Designing a minibinder for a PadR transcription regulator

A tyrosine on a target helix marks this site, with a glutamate, a proline and a methionine along the same helix and lysine- and arginine-bearing strands nearby. The target is a PadR N-terminal domain-containing protein, and the binder is a helical minibinder of 72 residues. All structures and binding effects here are computed, not measured, and may be mistaken.

Target sequence: MATSTQMLKGILDGCLLAVIARGETYGYEMIEKLEQYGFHMISEGSIYPVLMRMQKDGLVTTVTKASPSGPKRKYYSITELGTERLEDFEEKWNDLSKAVNTLFHKQ

Starting binder: GLSPEEIKATYEDFINAAHELIEERLGRGESAREALARAVREAARRIPDPRLAARLARRFNRSHKDYYLPNQ

This is the structural model for those sequences.
Amino acid sequence: MATSTQMLKGILDGCLLAVIARGETYGYEMIEKLEQYGFHMISEGSIYPVLMRMQKDGLVTTVTKASPSGPKRKYYSITELGTERLEDFEEKWNDLSKAVNTLFHKQ
Amino acid sequence: GLSPEEIKATYEDFINAAHELIEERLGRGESAREALARAVREAARRIPDPRLAARLARRFNRSHKDYYLPNQ
């Protein structure tokens, strides 16, 4: 319960950046995409503060577009700084996951 | 009536508007509690259906207020 949520909080910004890097997207679409990868603990209260922080830090930019079906939506696109941060995250995650898996297998 | 997808988009617009309004009010020196309460009311006024507006405001408060009012 709390352990899975706490682990997700530590990697959520990298996961969101990865989704955004694949193309312009919006919040609920990010949740749907992450759920397709097996992230079942994603909630609106989890992602929007992270997105706001990433925008403030210059990792993403936003545009607001009118939807043909009604209300406006805020779309996110990754910046050059965001791409650099994502590449660093991927490298660090690779190193960490290898170390953890080695520990669990005791090889 | 709005479709389920239109309700989802309306709520996402509400979330974005509320966070922007909160940050503006914090930047002007308002307390987090005052900024949150006023921003949520203002975002809710932008929704024509008052029952939907009240529902989305309650949902926002349940899901997002701890970011601004920790230890509450």

Every mutation is made in the binder, on the best design so far, called the running best.

What happens on changing glutamate 6 to glutamine in helix 1? Predicted binding is unchanged. Both side chains only graze the target's Ser69 and Pro71, so the charge seems to matter little here. The starting design remains the running best.

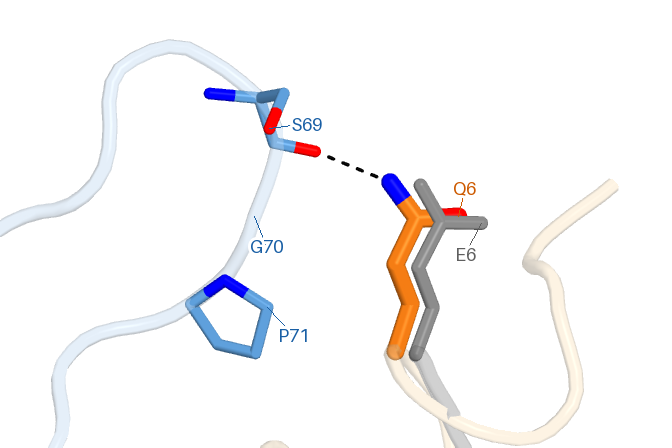
Glutamate 6 to glutamine near the target's Ser69 and Pro71, with the old side chain gray, the new one orange and target residues blue. These views use one predicted model apiece and draw its polar contacts as dashes; the description keeps to bonds found in a majority of the models.

How does lysine 8 to arginine, also in helix 1, compare? Predicted affinity stays about level. Arginine, likewise long and positive, repeats lysine's packing against the target's Tyr28 and its salt bridge to Glu32. Lys8 stays.

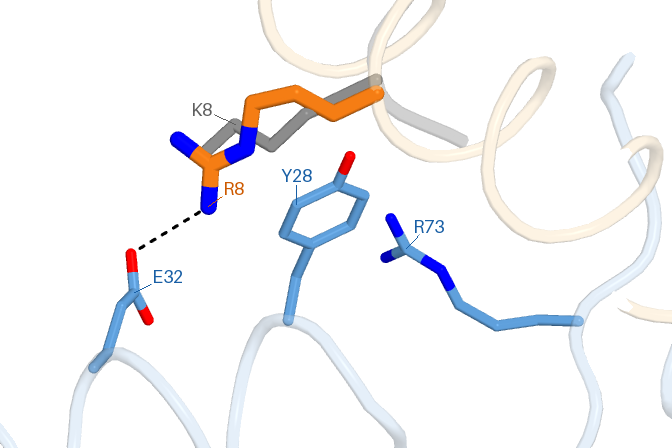
Lysine 8 to arginine, with the target's Tyr28, Glu32 and Arg73.

What about arginine 59 to lysine in helix 3? The modelled interaction is about as strong as before. Arg59 forms a salt bridge with the target's Glu44, whereas lysine finds no steady partner, and the binder's Tyr11 stops packing on Glu44. That bridge appears dispensable, though the running best keeps its arginine.

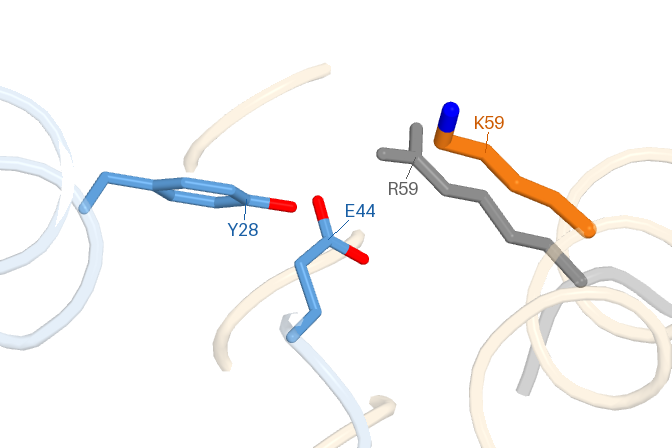
Arginine 59 to lysine, with the target's Tyr28 and Glu44.

What does glutamate 12 to tryptophan do in helix 1? Predicted binding is greatly reduced, and the variant cannot be placed reliably. Glu12 hydrogen-bonds to the target's backbone at Gly27 and Tyr28 and to Tyr48, packs against both tyrosines, and forms a salt bridge with Arg73. A large neutral ring presumably cannot reproduce this polar network, and Glu12 is retained.

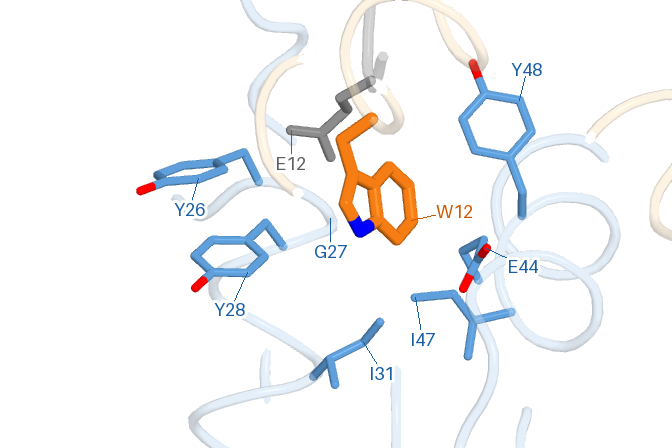
Glutamate 12 to tryptophan, with target residues including Gly27, Tyr28 and Tyr48.

How does arginine 59 to tyrosine fare? The modelled interaction gets weaker, with no dependable pose, and the variant is dropped. Lysine gave up the bridge to the target's Glu44 harmlessly, so the likelier problem is the rigid ring or the absence of any positive charge nearby.

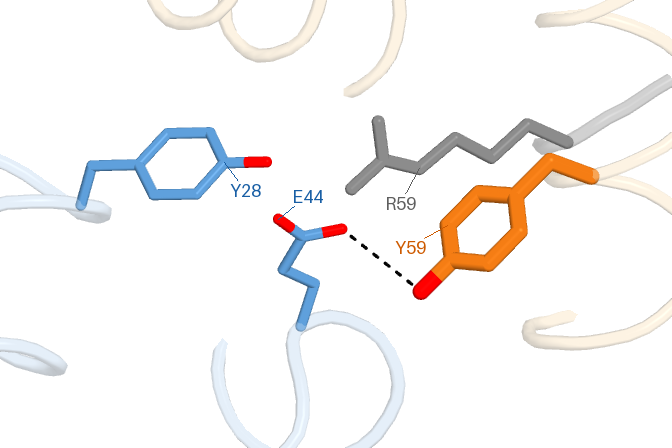
Arginine 59 to tyrosine, with the target's Tyr28 and Glu44.

What follows from threonine 10 to asparagine in helix 1? Predicted binding is unchanged. Asparagine rests against the target's Pro71, which threonine only brushes. The binder's Asp13 and Ile15 gain packing on Pro71 and Glu44 respectively, but its Glu5 loses a salt bridge to Arg73. These shifts may cancel, and Thr10 stays.

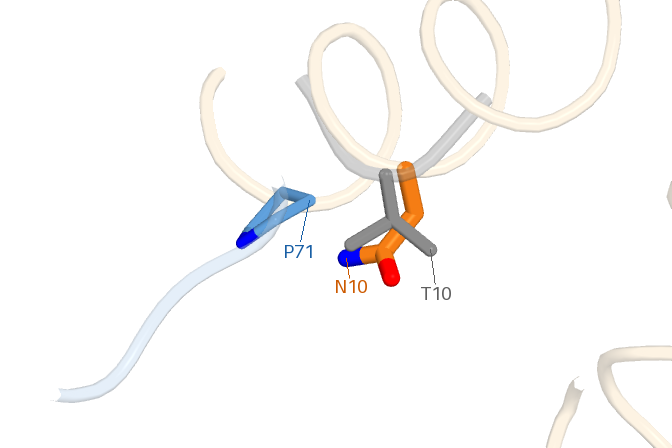
Threonine 10 to asparagine beside the target's Pro71.

What if glutamate 5 to leucine in helix 1 is paired with tyrosine 67 to leucine in helix 3? Predicted affinity is lower, and the binder's placement becomes uncertain. In the running best, Glu5 pairs with the target's Arg73 while lying near the like-charged Glu32, and Tyr67 covers Pro49 and Met52. Losing the charge or the broad ring could be responsible. Neither mutation is kept.

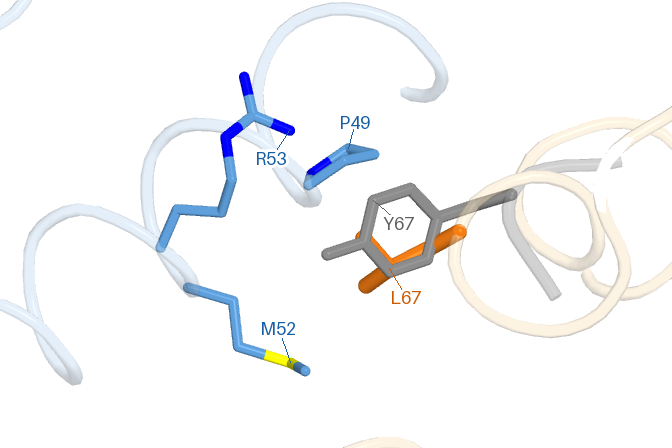
Tyrosine 67 to leucine, with the target's Pro49, Met52 and Arg53.

How do isoleucine 15 to glutamine and glutamate 23 to leucine, both in helix 1, act together? The modelled interaction gets much weaker, and no trustworthy pose emerges. Ile15 packs against the target's Tyr48, and Glu23 against Met52. A polar amide may suit the tyrosine ring poorly, but the pair does not separate the two effects. Both are discarded.

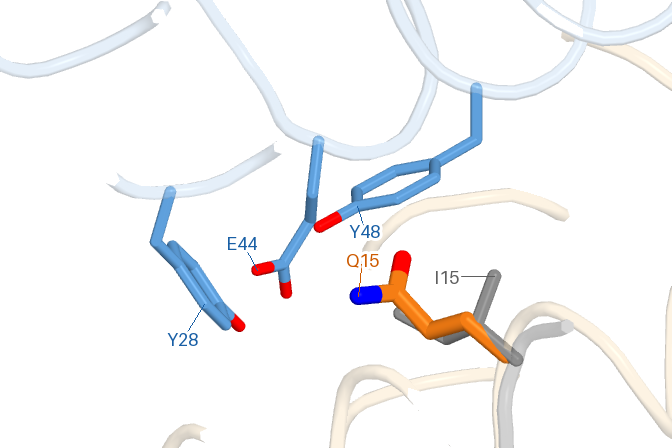
Isoleucine 15 to glutamine, with the target's Tyr28, Glu44 and Tyr48.

What is the effect of glutamate 20 to glutamine in helix 1? Predicted affinity holds steady. A glancing contact with the target's Lys74 gives way to an equally faint one with Met52, suggesting a peripheral position. The running best is unaltered.

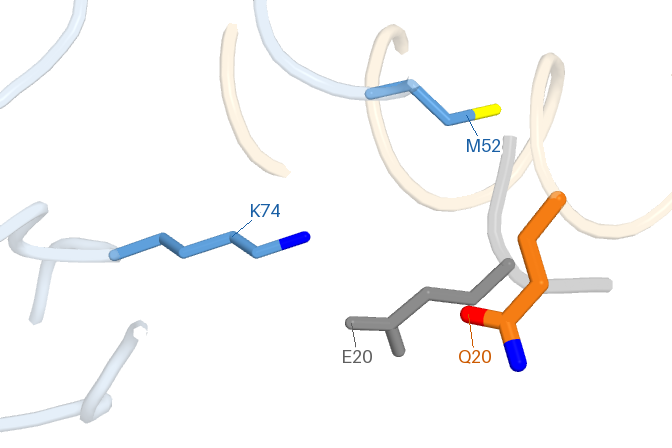
Glutamate 20 to glutamine, with the target's Met52 and Lys74.

What comes of histidine 64 to phenylalanine in helix 3? Predicted binding is improved. Histidine packs only on the target's Tyr48, while phenylalanine spreads across Glu44, Gly45, Tyr48 and Pro49. Glycine has no side chain, so it probably leaves a shallow hollow that suits a flat, nonpolar ring.

Elsewhere, the binder's Asp13 gains packing on Pro71 and a hydrogen bond to the Lys72 backbone, and its Ile15 reaches Glu44. Its Glu5 loses the bridge to Arg73, and its Ala9 leaves Pro71. This variant becomes the running best.

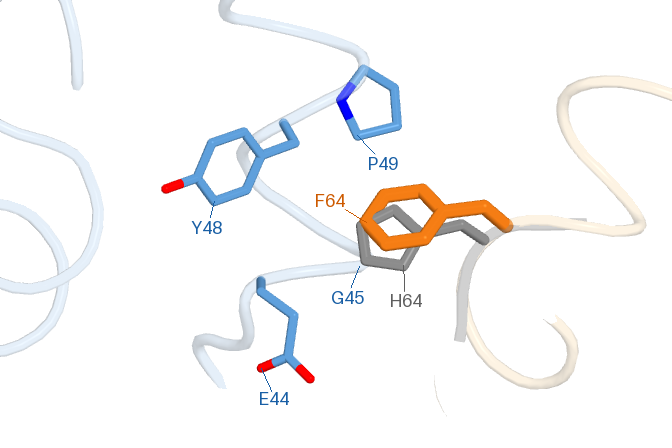
Histidine 64 to phenylalanine, with the target's Glu44, Gly45, Tyr48 and Pro49.

Where does glutamate 12 to alanine lead? Predicted affinity is far lower, with no reliable pose. A methyl group cannot supply glutamate's hydrogen bonds to the target's Gly27, Tyr28 and Tyr48 or its bridge to Arg73. Since small and large replacements both suffer, crowding alone seems an insufficient explanation. Glu12 stays.

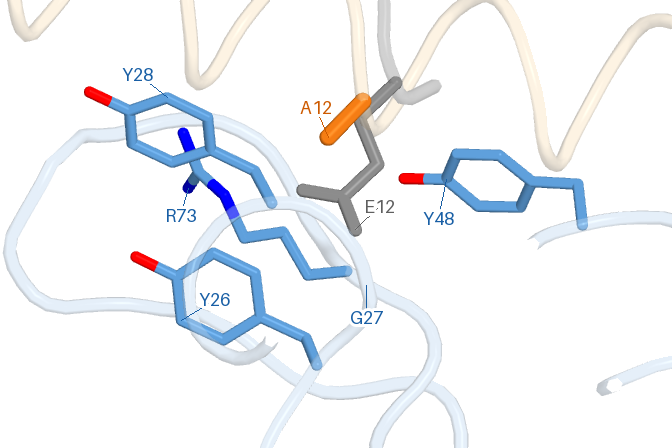
Glutamate 12 to alanine, with target residues including Gly27, Tyr28, Tyr48 and Arg73.

And glutamate 23 to alanine, in helix 1? The modelled interaction gets stronger, and the mutation is carried forward. By this stage Glu23 has no steady contact with the target, and alanine makes none, so contacts do not explain the gain. Alanine's preference for helices is one possibility. The result also casts suspicion on Gln15 in the earlier pair, although Leu23 is never tested alone.

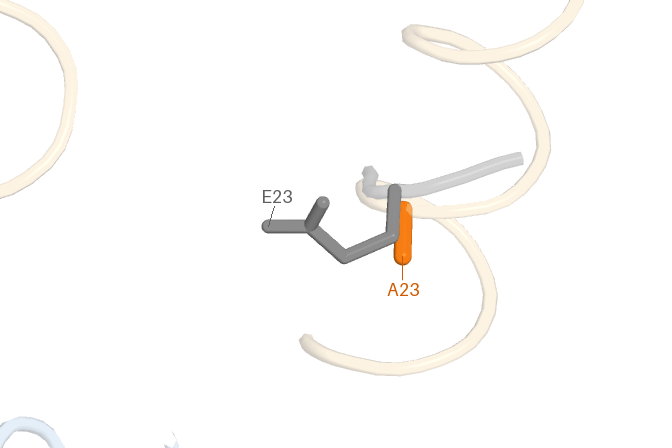
Glutamate 23 to alanine, with no target residue near enough to draw.

What do lysine 8 to glutamine and histidine 19 to leucine, both in helix 1, do jointly? Predicted affinity is higher, and both enter the running best. Gln8 still packs on the target's Tyr28 but gives up the salt bridge to Glu32. Leu19 contacts Tyr48, Pro49 and Met52, where histidine reaches only Met52. A nonpolar side chain plausibly suits that patch, though neither mutation can be credited alone.

The binder's Glu5 also gains a backbone hydrogen bond to Arg73, and its Glu6 and Ala9 pack on Pro71 and Arg73 respectively. Its Asp13 leaves Pro71, and its Glu12 loses the bond to Gly27 and the packing on Tyr28.

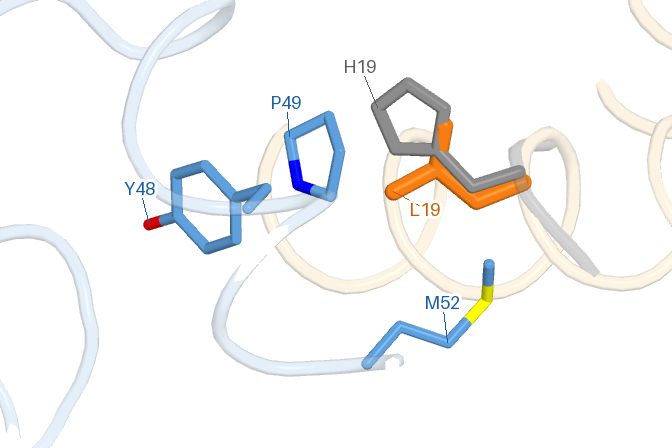
Histidine 19 to leucine, with the old binder laid onto the new pose beside the target's Tyr48, Pro49 and Met52.

What does leucine 56 to phenylalanine in helix 3 bring? Predicted binding is improved, making this the running best. Neither side chain steadily touches the target, yet the binder's Glu12 recovers its hydrogen bond to Gly27 and its packing on Tyr28. The larger ring may act indirectly, adjusting how the binder's helices sit together.

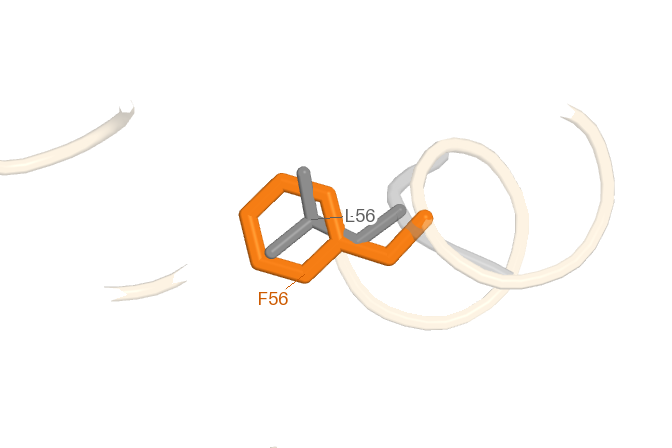
Leucine 56 to phenylalanine, with no target residue near enough to draw.

How does glutamate 12 to isoleucine turn out? The modelled interaction gets far weaker, leaving the pose uncertain. Isoleucine could in principle pack against the target's Tyr28 and Tyr48, but its side chain cannot bond to Gly27 or Tyr48 or pair with Arg73. Packing alone seems inadequate, and the variant is set aside.

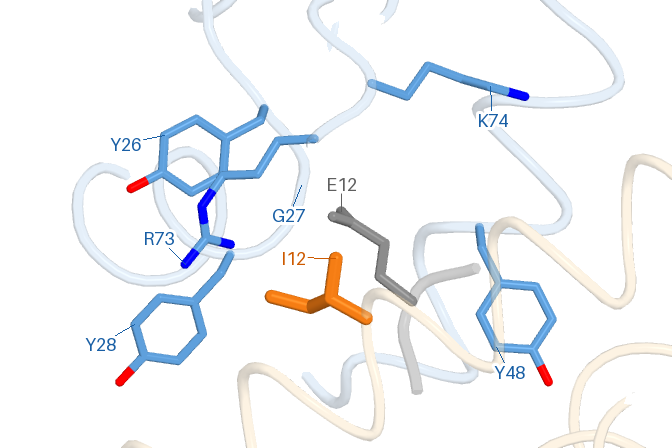
Glutamate 12 to isoleucine, with target residues including Gly27, Tyr28, Tyr48 and Arg73.

What about glutamate 12 to asparagine? Predicted binding is sharply reduced, again without a dependable pose. Asparagine can form hydrogen bonds, but it is shorter and neutral, so it probably cannot link the target's Gly27, Tyr48 and Arg73 as glutamate does. It is not adopted.

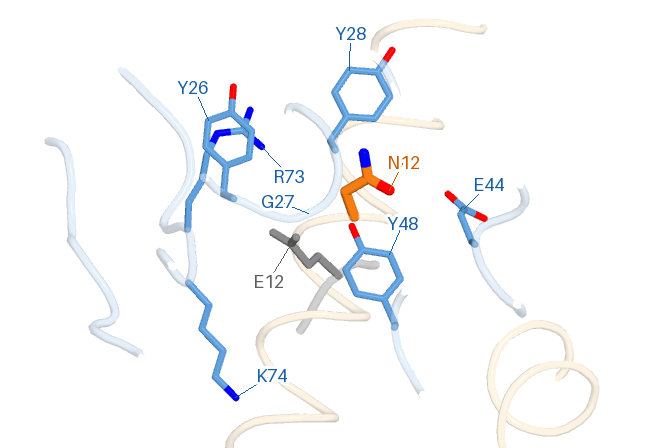
Glutamate 12 to asparagine, with target residues including Gly27, Tyr28, Tyr48 and Arg73.

What happens with glutamate 12 to glutamine? Predicted affinity is much lower, and the placement is unreliable. Glutamine has nearly the same size and reach, which points to the carboxylate itself: it accepts hydrogen bonds at both oxygens and complements the charge of the target's Arg73. That reading fits all five replacements, and Glu12 remains.

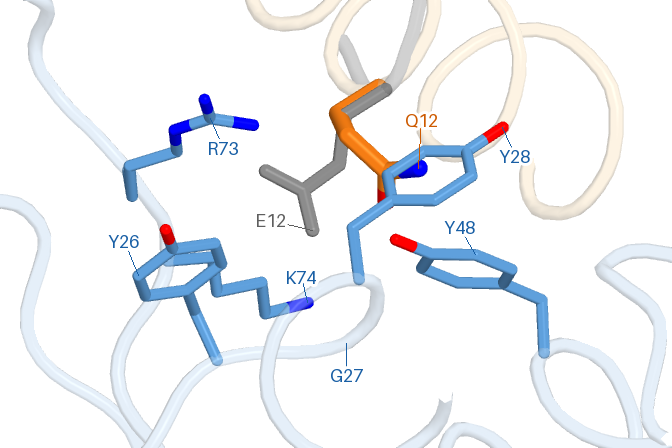
Glutamate 12 to glutamine, laid onto the earlier design's pose, with target residues including Gly27, Tyr48 and Arg73.

What results from asparagine 16 to aspartate in helix 1? The modelled interaction gets weaker, so Asn16 stays. Asparagine lightly touches the target's Tyr48, Lys74 and Tyr76, while aspartate forms a salt bridge with Lys74. However, the binder's Gln8 loses a hydrogen bond to Arg73, and its Glu12 loses the Gly27 bond and the Tyr28 packing. The new bridge may pull the helix away from a better arrangement.

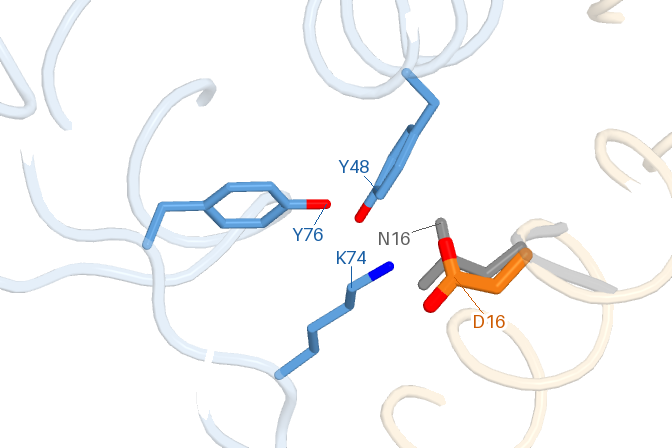
Asparagine 16 to aspartate, with the target's Tyr48, Lys74 and Tyr76.

The best design overall carries five mutations: lysine 8 to glutamine, histidine 19 to leucine, glutamate 23 to alanine, leucine 56 to phenylalanine and histidine 64 to phenylalanine. Its predicted binding is greatly improved over the start, and its interface is modelled with confidence.

Final binder: GLSPEEIQATYEDFINAALELIAERLGRGESAREALARAVREAARRIPDPRLAARFARRFNRSFKDYYLPNQ

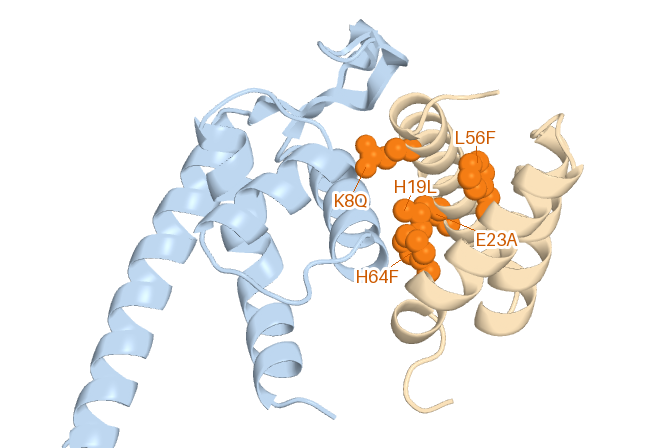
The final complex, with the target pale blue, the binder pale orange and the side chains that differ from the start as orange spheres.

For this target, the predictions favor above all a glutamate at binder position 12, linking the target's Gly27 backbone, Tyr48 and Arg73. They also favor nonpolar cover over the target's helix from Gly45 to Met52, supplied by the binder's Phe64 ring together with Ile15, Leu19 and Tyr67, although only Phe64 is tested alone. Around this core, the binder's Tyr11, Ser63 and Arg59 offer polar partners to Glu44, and its Gln8 and Ala9 meet Arg73. Away from the interface, the binder's Ala23 and Phe56 are preferred, while the conservative swaps at 6, 10 and 20 make little difference.

The predictions argue against replacing the binder's Glu12, even with glutamine, against tyrosine at 59, and against aspartate at 16, where an added salt bridge appears to come at the expense of the central network.